# Substitutions in an antibody against a DUF302 protein

The target is a DUF302 domain-containing protein from Pseudomonadota: MRNLILAIILTFGGAMSAMADDIIKVNTNKSVQEALDALEAAVGNAGATVFARVDHAAGAEKVGLTIPANQVLIFGNPALGTPAMQIDPRAGLFLPLKVQAYEDETGQVWLAYEDPKETMDELDEVAKSPVIEKMRGALAKLTSVAAE

The starting antibody Fv, numbered sequentially along each chain: VH: DVQLQESGPSLVKPSQTLSLTCSVTGDSITSRHWSWIRKFPGNRLEYMGFVTGRGGTDYNPSLKSRISITRDTSKNQYYLDLNSVTTEDTATYYCANRAGTYWGQGTLVTVSA VL: DIVLTQSPATLSVTPGNSVSLSCRASQSIYALVHWYQQKSHESPRLLIKYADILVSGIPSRFSGSGSGTDFTLSINSVETEDFGMYFCQQVYEEIRTFGGGTKLEIK

This is the structural model for those sequences.
Amino acid sequence: MRNLILAIILTFGGAMSAMADDIIKVNTNKSVQEALDALEAAVGNAGATVFARVDHAAGAEKVGLTIPANQVLIFGNPALGTPAMQIDPRAGLFLPLKVQAYEDETGQVWLAYEDPKETMDELDEVAKSPVIEKMRGALAKLTSVAAE
Amino acid sequence: DVQLQESGPSLVKPSQTLSLTCSVTGDSITSRHWSWIRKFPGNRLEYMGFVTGRGGTDYNPSLKSRISITRDTSKNQYYLDLNSVTTEDTATYYCANRAGTYWGQGTLVTVSA
Amino acid sequence: DIVLTQSPATLSVTPGNSVSLSCRASQSIYALVHWYQQKSHESPRLLIKYADILVSGIPSRFSGSGSGTDFTLSINSVETEDFGMYFCQQVYEEIRTFGGGTKLEIK
């Protein structure tokens, strides 16, 4: 992993090397608040359900610490999640889906999510299922809409 | 209402630099990403590159050695510089927001001796 | 290097009939495609974003579908103002590319 991380860090633009990063990022000119508000709307318009919204910067302030803006939206669609869990109940460890909006050290805002193909690759029958590509497509679309 | 207007020369000689201005009204250029697109004779569109609301840029690899996109936030304008033009750079040039919802009217630039 | 292939290059239609325009990507781009219309002497006009989201103000006779590599723009009951060029655009990569276009013309 050490040597492979060095090789991947220099490659951007959506194409991944053989040592693929399981975190996908999308650039936005929106604030973290605006990006996650847009994401919440896109999730609702797609017929999915928002379960929770987490404000990590507000959490940090409760313990006397400061971090840049950082929020997570937790959401799901049983039409995608239930088929995965019917194949292997351990898919429930990785669901519902999550998307983060965060501000990096330069002030650039990103939407980020884990690639379901990478996070569920140990679940052989889920990984072979078409549900993985449907989840990947949904995340790509939702984050692109939100980032716009 | 966001509005975009291209301005610049309609005729440029080979080997010179093509320089265009996009003037934006109705929103700050710091709040969106902004693109340059051109349309060649024969209806082929080419995405040239963009500048972000924070000033980052990225360019089409086919133009990378010749293109520069810059901005002036105090004038609410962004710019295209295309160096070392040839007759093959004759096209209608458009400025647009990156989402593609707002476009300028386009300006025809002819590269001719 | 994502190539978008639009077909047909030219489509002749009698007003009132319905048409479908094809855009095929050289690799999966999920739903990350936009559709534009460009009439003579006008700027491009965004019709559909992200394969199937109708842009506000665009008539409902326009719709989009597809995912992966195959995408379709449909026009139900073509009107005379619909004639012109139609382009798909991939928005999967930072540097976008357009298809070669379909010319919609009167039969």

All structures and effects of substitutions here are computed predictions, not measurements.

## The light loops and heavy CDR-H2

What verdict would you give heavy T52V with light Y30W?

Result: Neutral; predicted binding is flat, and the start remains the running best. Light Trp30 keeps tyrosine's packing against target Arg136 and Gly137, reaches Ala140 and hydrogen-bonds to Glu133, without evident benefit. Heavy position 52 makes no lasting contact either way.

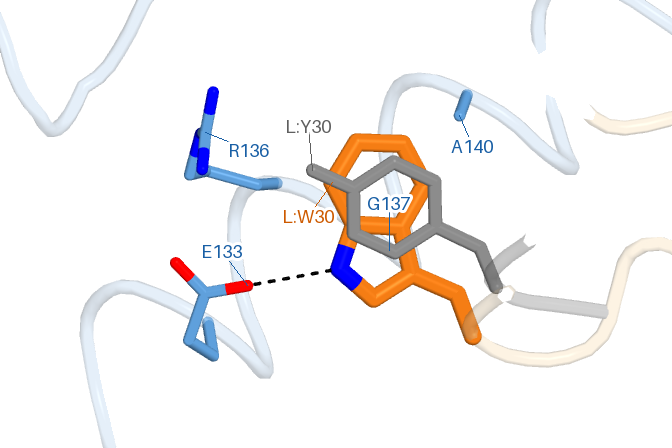
Light Y30W, old side chain gray and new orange, with target Glu133, Arg136, Gly137 and Ala140 in blue. These views use one predicted model apiece and draw its polar contacts as dashes; a bond that most other predictions lack is treated as absent in the text.

Does the mutant with heavy G56L, light Y30W and light Y92R bind less well than the running best?

Result: No, it is predicted to bind better and becomes the running best. Light Trp30 makes the same contacts as in the previous mutant, and light Leu32 gains packing against target Lys141. Neither heavy position 56 nor light position 92 steadily contacts the target before or after, and no single substitution can be credited.

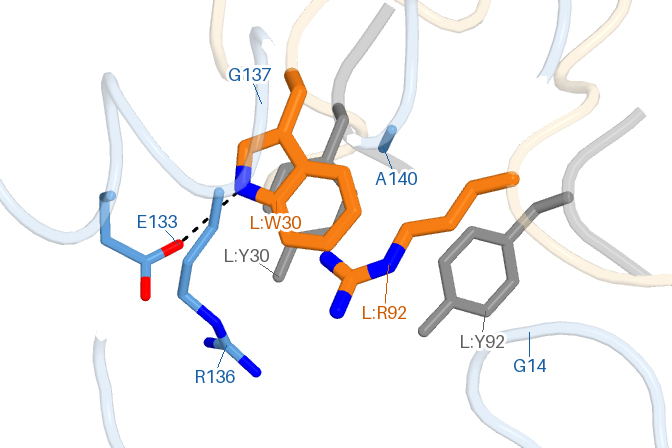
Light Y30W and Y92R, with target Glu133, Arg136, Gly137 and Ala140.

How would you rate light E94L?

Result: Harmful to predicted binding, most likely, so it is dropped. Neither glutamate nor leucine steadily engages the target, leaving the loss unexplained.

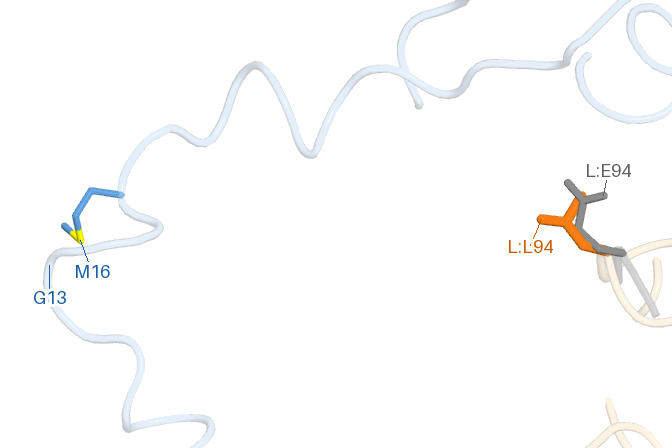
Light E94L, with target Gly13 and Met16.

## Around the target's Asn29 loop

In what direction, if any, would heavy S31N, heavy R54Y and light A31D move binding?

Result: Sharply downward in the prediction, so none is kept. Beforehand, heavy Arg54 hydrogen-bonds to target Thr106's backbone and lies against Gly107, while heavy Ser31 and light Ala31 graze target Asn29 and Lys141 respectively. The mutant cannot be placed reliably, so the cause is unclear.

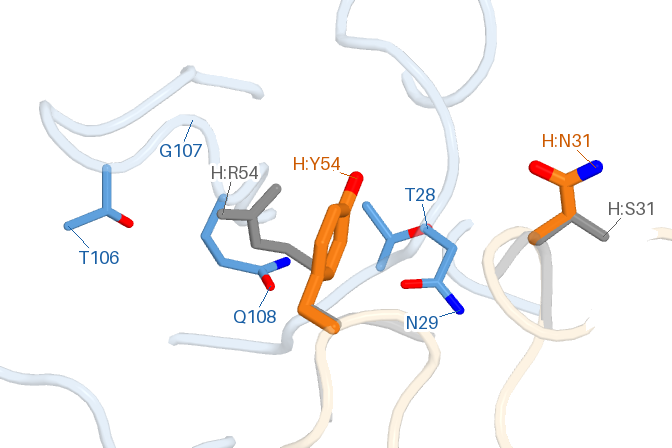
Heavy R54Y and S31N overlaid on the earlier pose, with target Asn29, Thr106, Gly107 and Gln108.

Does heavy G53N weaken binding?

Result: No, predicted binding looks unaffected, and the running best stands. Asparagine rests against target Asn29, which glycine only brushes, but heavy Arg32 and His33 lose their hydrogen bonds to it. The changes may cancel.

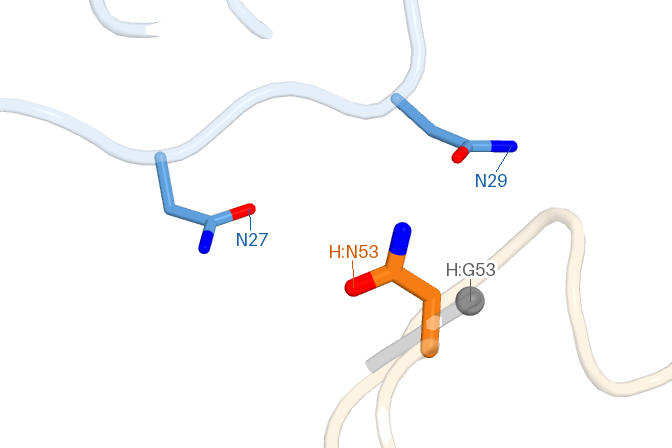
Heavy G53N, with target Asn27 and Asn29.

With heavy T30I and G53P, would the binder hold on more firmly?

Result: No, about as firmly as before in the prediction; neither is kept. Heavy Pro53 still only brushes target Asn29, and heavy Ile30 loses threonine's faint contact with it. The pose shifts: heavy Ser31 replaces Arg32 and His33 in bonding to target Asn29, and light Tyr50 loses its bond to target Ser144's backbone.

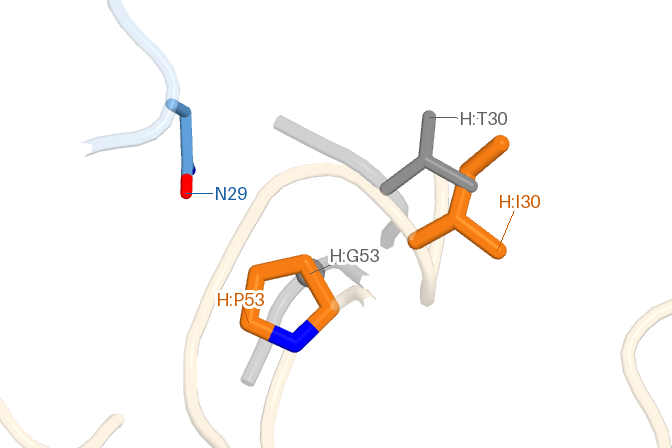
Heavy G53P and T30I, with target Asn29.

## CDR-L2 and the target helix

What is your verdict on heavy G53S with light D52E?

Result: Unfavourable; predicted binding goes down, and both are discarded. The longer light Glu52 preserves the salt bridge to target Lys141, but light Tyr50 loses its backbone hydrogen bond with that lysine. Heavy Ser53 makes no lasting contact, and bonding to target Asn29 again passes from heavy Arg32 and His33 to Ser31. Either substitution could be responsible.

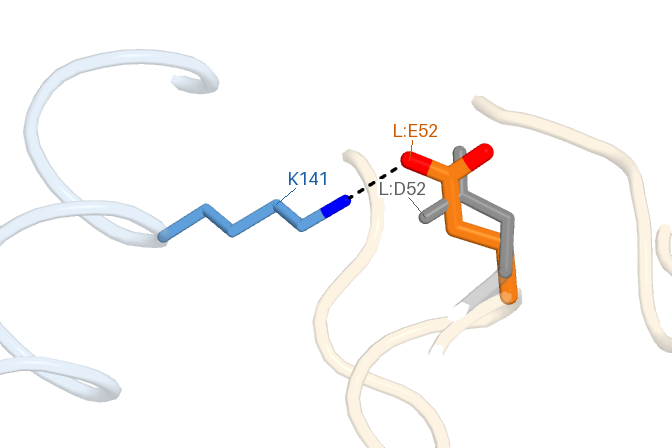
Light D52E, with target Lys141.

Does the mutant with heavy T52V and light Y50W bind less well than the running best?

Result: No, modelled binding improves, and both carry forward. Like tyrosine, light Trp50 lies against target Lys141, Ser144, Val145 and Glu148 and bonds to Ser144. Hydrogen bonds with target Lys141 and Glu148 go, as does light Asp52's salt bridge. Heavy Val52 packs against target Asn29, which threonine only skims, and heavy Thr30, Ser31 and Arg54 gain backbone hydrogen bonds with it. The broader ring, the closer loop fit or both may outweigh the losses.

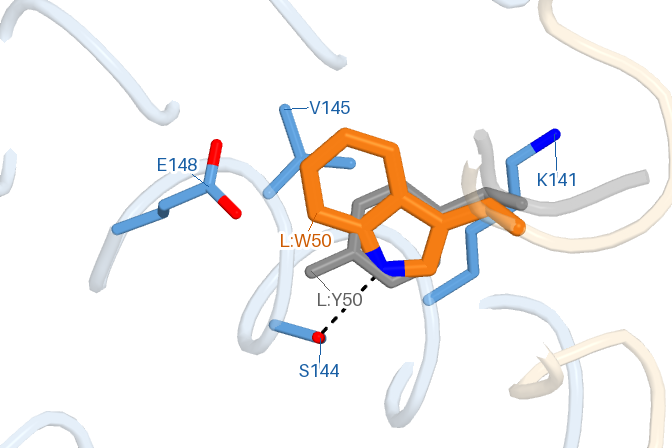
Light Y50W, with target Lys141, Ser144, Val145 and Glu148.

## CDR-H1 and CDR-H2

How would you rate heavy H33N?

Result: Beneficial to predicted binding, most likely; it joins the running best. Histidine hydrogen-bonds to target Asn27 and presses against Thr28 and Asn29, whereas asparagine only grazes Asn29. Lost contacts do not explain a gain, though a smaller side chain may ease crowding.

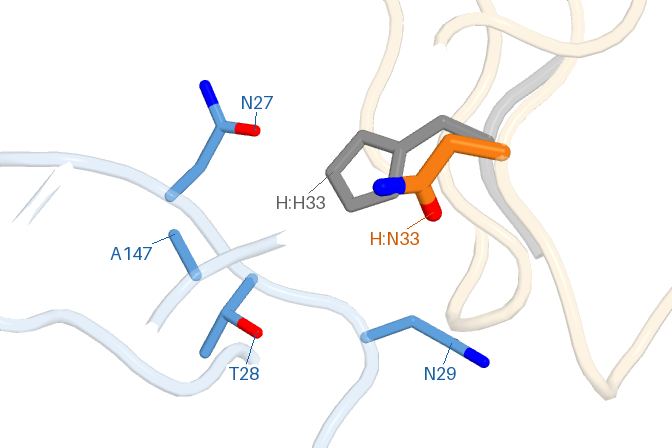
Heavy H33N, with target Asn27, Thr28 and Asn29.

Which way, if any, would heavy F50M, heavy R54E and light K49S move binding?

Result: Steeply downward in the prediction, so all are dropped. Heavy Arg54 bonds to the backbone of target Asn29, Lys30 and Gly107; glutamate, whose side chain cannot donate such bonds, merely skims Thr106 and Gln108. Light Ser49 loses lysine's salt bridge to target Glu148, heavy Met50 loses a faint contact with target Asn27, and heavy Val52 and Leu56 lose packing. New polar contacts from heavy Asn33 and Arg98 apparently cannot compensate.

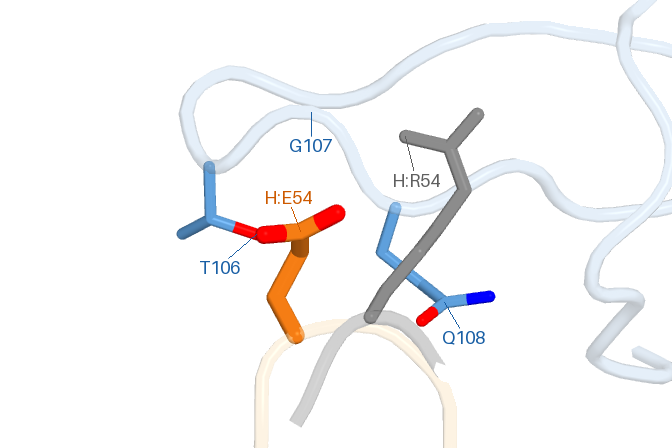
Heavy R54E, the old binder overlaid on the new pose, with target Thr106, Gly107 and Gln108.

## CDR-H3 and CDR-L3

Does heavy R98Y with light R92E and E94T weaken binding?

Result: Yes, predicted binding falls greatly, and the running best stands. Heavy Arg98 and light Glu94 hydrogen-bond to target Asn27 beforehand, and light Arg92 sits near target Arg136. Losing those bonds may matter, but the mutant has no dependable pose to inspect.

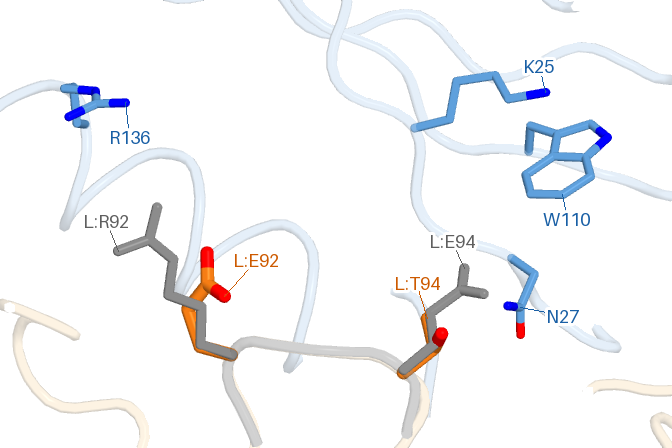
Light R92E and E94T overlaid on the earlier pose, with target Lys25, Asn27, Trp110 and Arg136.

With light R92T alone, would the binder hold on more firmly?

Result: No, less firmly in the prediction, so arginine stays. Threonine makes no lasting contact and removes a positive charge near target Arg136. That should ease repulsion, so the contacts do not explain the decline.

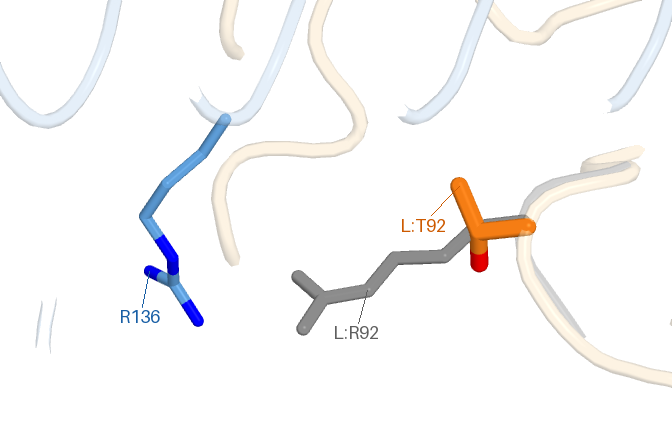
Light R92T, with target Arg136.

## Across the target's strands, loop and helix

What verdict would you give heavy L56H with light W50M and D52Q?

Result: Very unfavourable; predicted binding plunges, and none is kept. In the running best, heavy Leu56 nestles against target Asn27, Gln108 and Trp110, light Trp50 covers the helix, and light Asp52 grazes target Lys141. Polar histidine and slender methionine may pack less well, but the mutant's placement is too uncertain to tell.

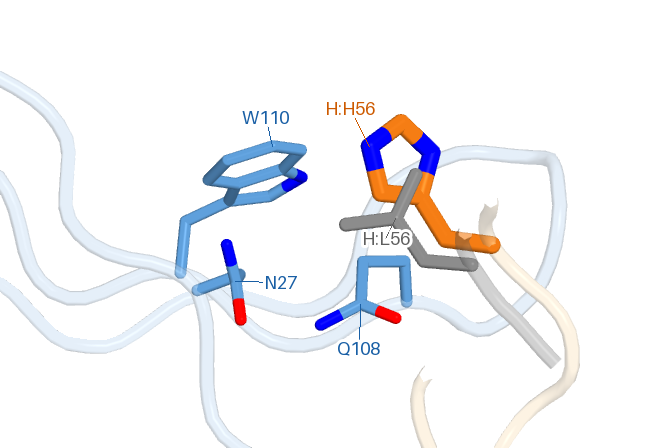
Heavy L56H, with target Asn27, Gln108 and Trp110.

Does the mutant with heavy S31Q and R54A bind less well than the running best?

Result: Yes, far less well by prediction; both are dropped. Heavy Gln31 retains the backbone bond with target Asn29, but heavy Ala54 loses arginine's hydrogen bonds and packing, only brushing target Gln108. Heavy Thr30, Val52 and Leu56 also lose contacts, while heavy Asn33 and light Asp52 regain some. Losing arginine is the likelier cause, though it is not tested alone.

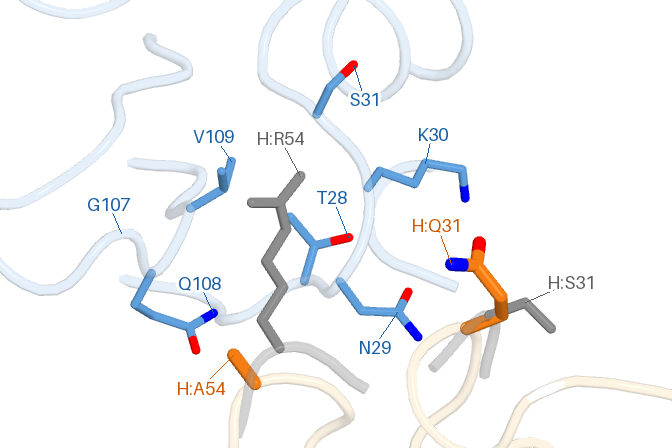
Heavy R54A and S31Q, with target Asn29, Lys30, Gly107, Gln108 and Val109.

## The whole interface

The best design carries heavy H33N, T52V and G56L with light Y30W, Y50W and Y92R, and is predicted to bind far better than the start: VH: DVQLQESGPSLVKPSQTLSLTCSVTGDSITSRNWSWIRKFPGNRLEYMGFVVGRGLTDYNPSLKSRISITRDTSKNQYYLDLNSVTTEDTATYYCANRAGTYWGQGTLVTVSA VL: DIVLTQSPATLSVTPGNSVSLSCRASQSIWALVHWYQQKSHESPRLLIKWADILVSGIPSRFSGSGSGTDFTLSINSVETEDFGMYFCQQVREEIRTFGGGTKLEIK

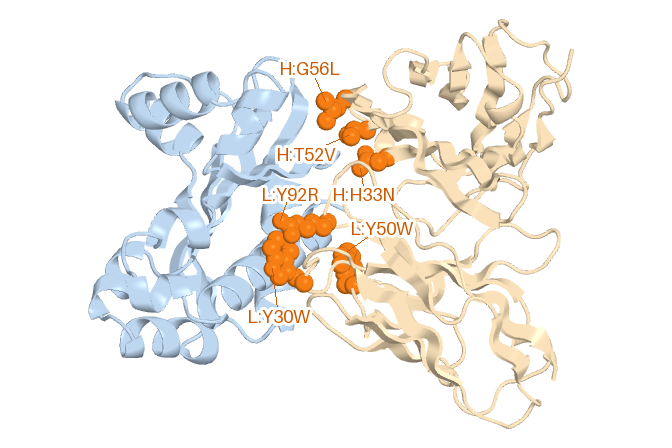
The final complex, target pale blue and binder pale orange, with substituted side chains as orange spheres.

What does this target want from a binder?

Along its helix, the predictions favour a design with broad aromatics, light Trp30 and Trp50, while light Lys49 pairs with target Glu148. Around target Asn27 and Asn29, they favour backbone hydrogen bonds from the heavy loops, a long donor in heavy Arg54, aliphatic packing from heavy Val52 and Leu56, and polar partners in heavy Arg98 and light Glu94.

Most of these preferences come from combined substitutions. Single ones support asparagine over histidine at heavy 33, arginine over threonine at light 92 and glutamate over leucine at light 94. The predictions argue against replacing heavy Arg54, since every mutant lacking it fares far worse, and against removing a charge merely because it looks idle or repulsive.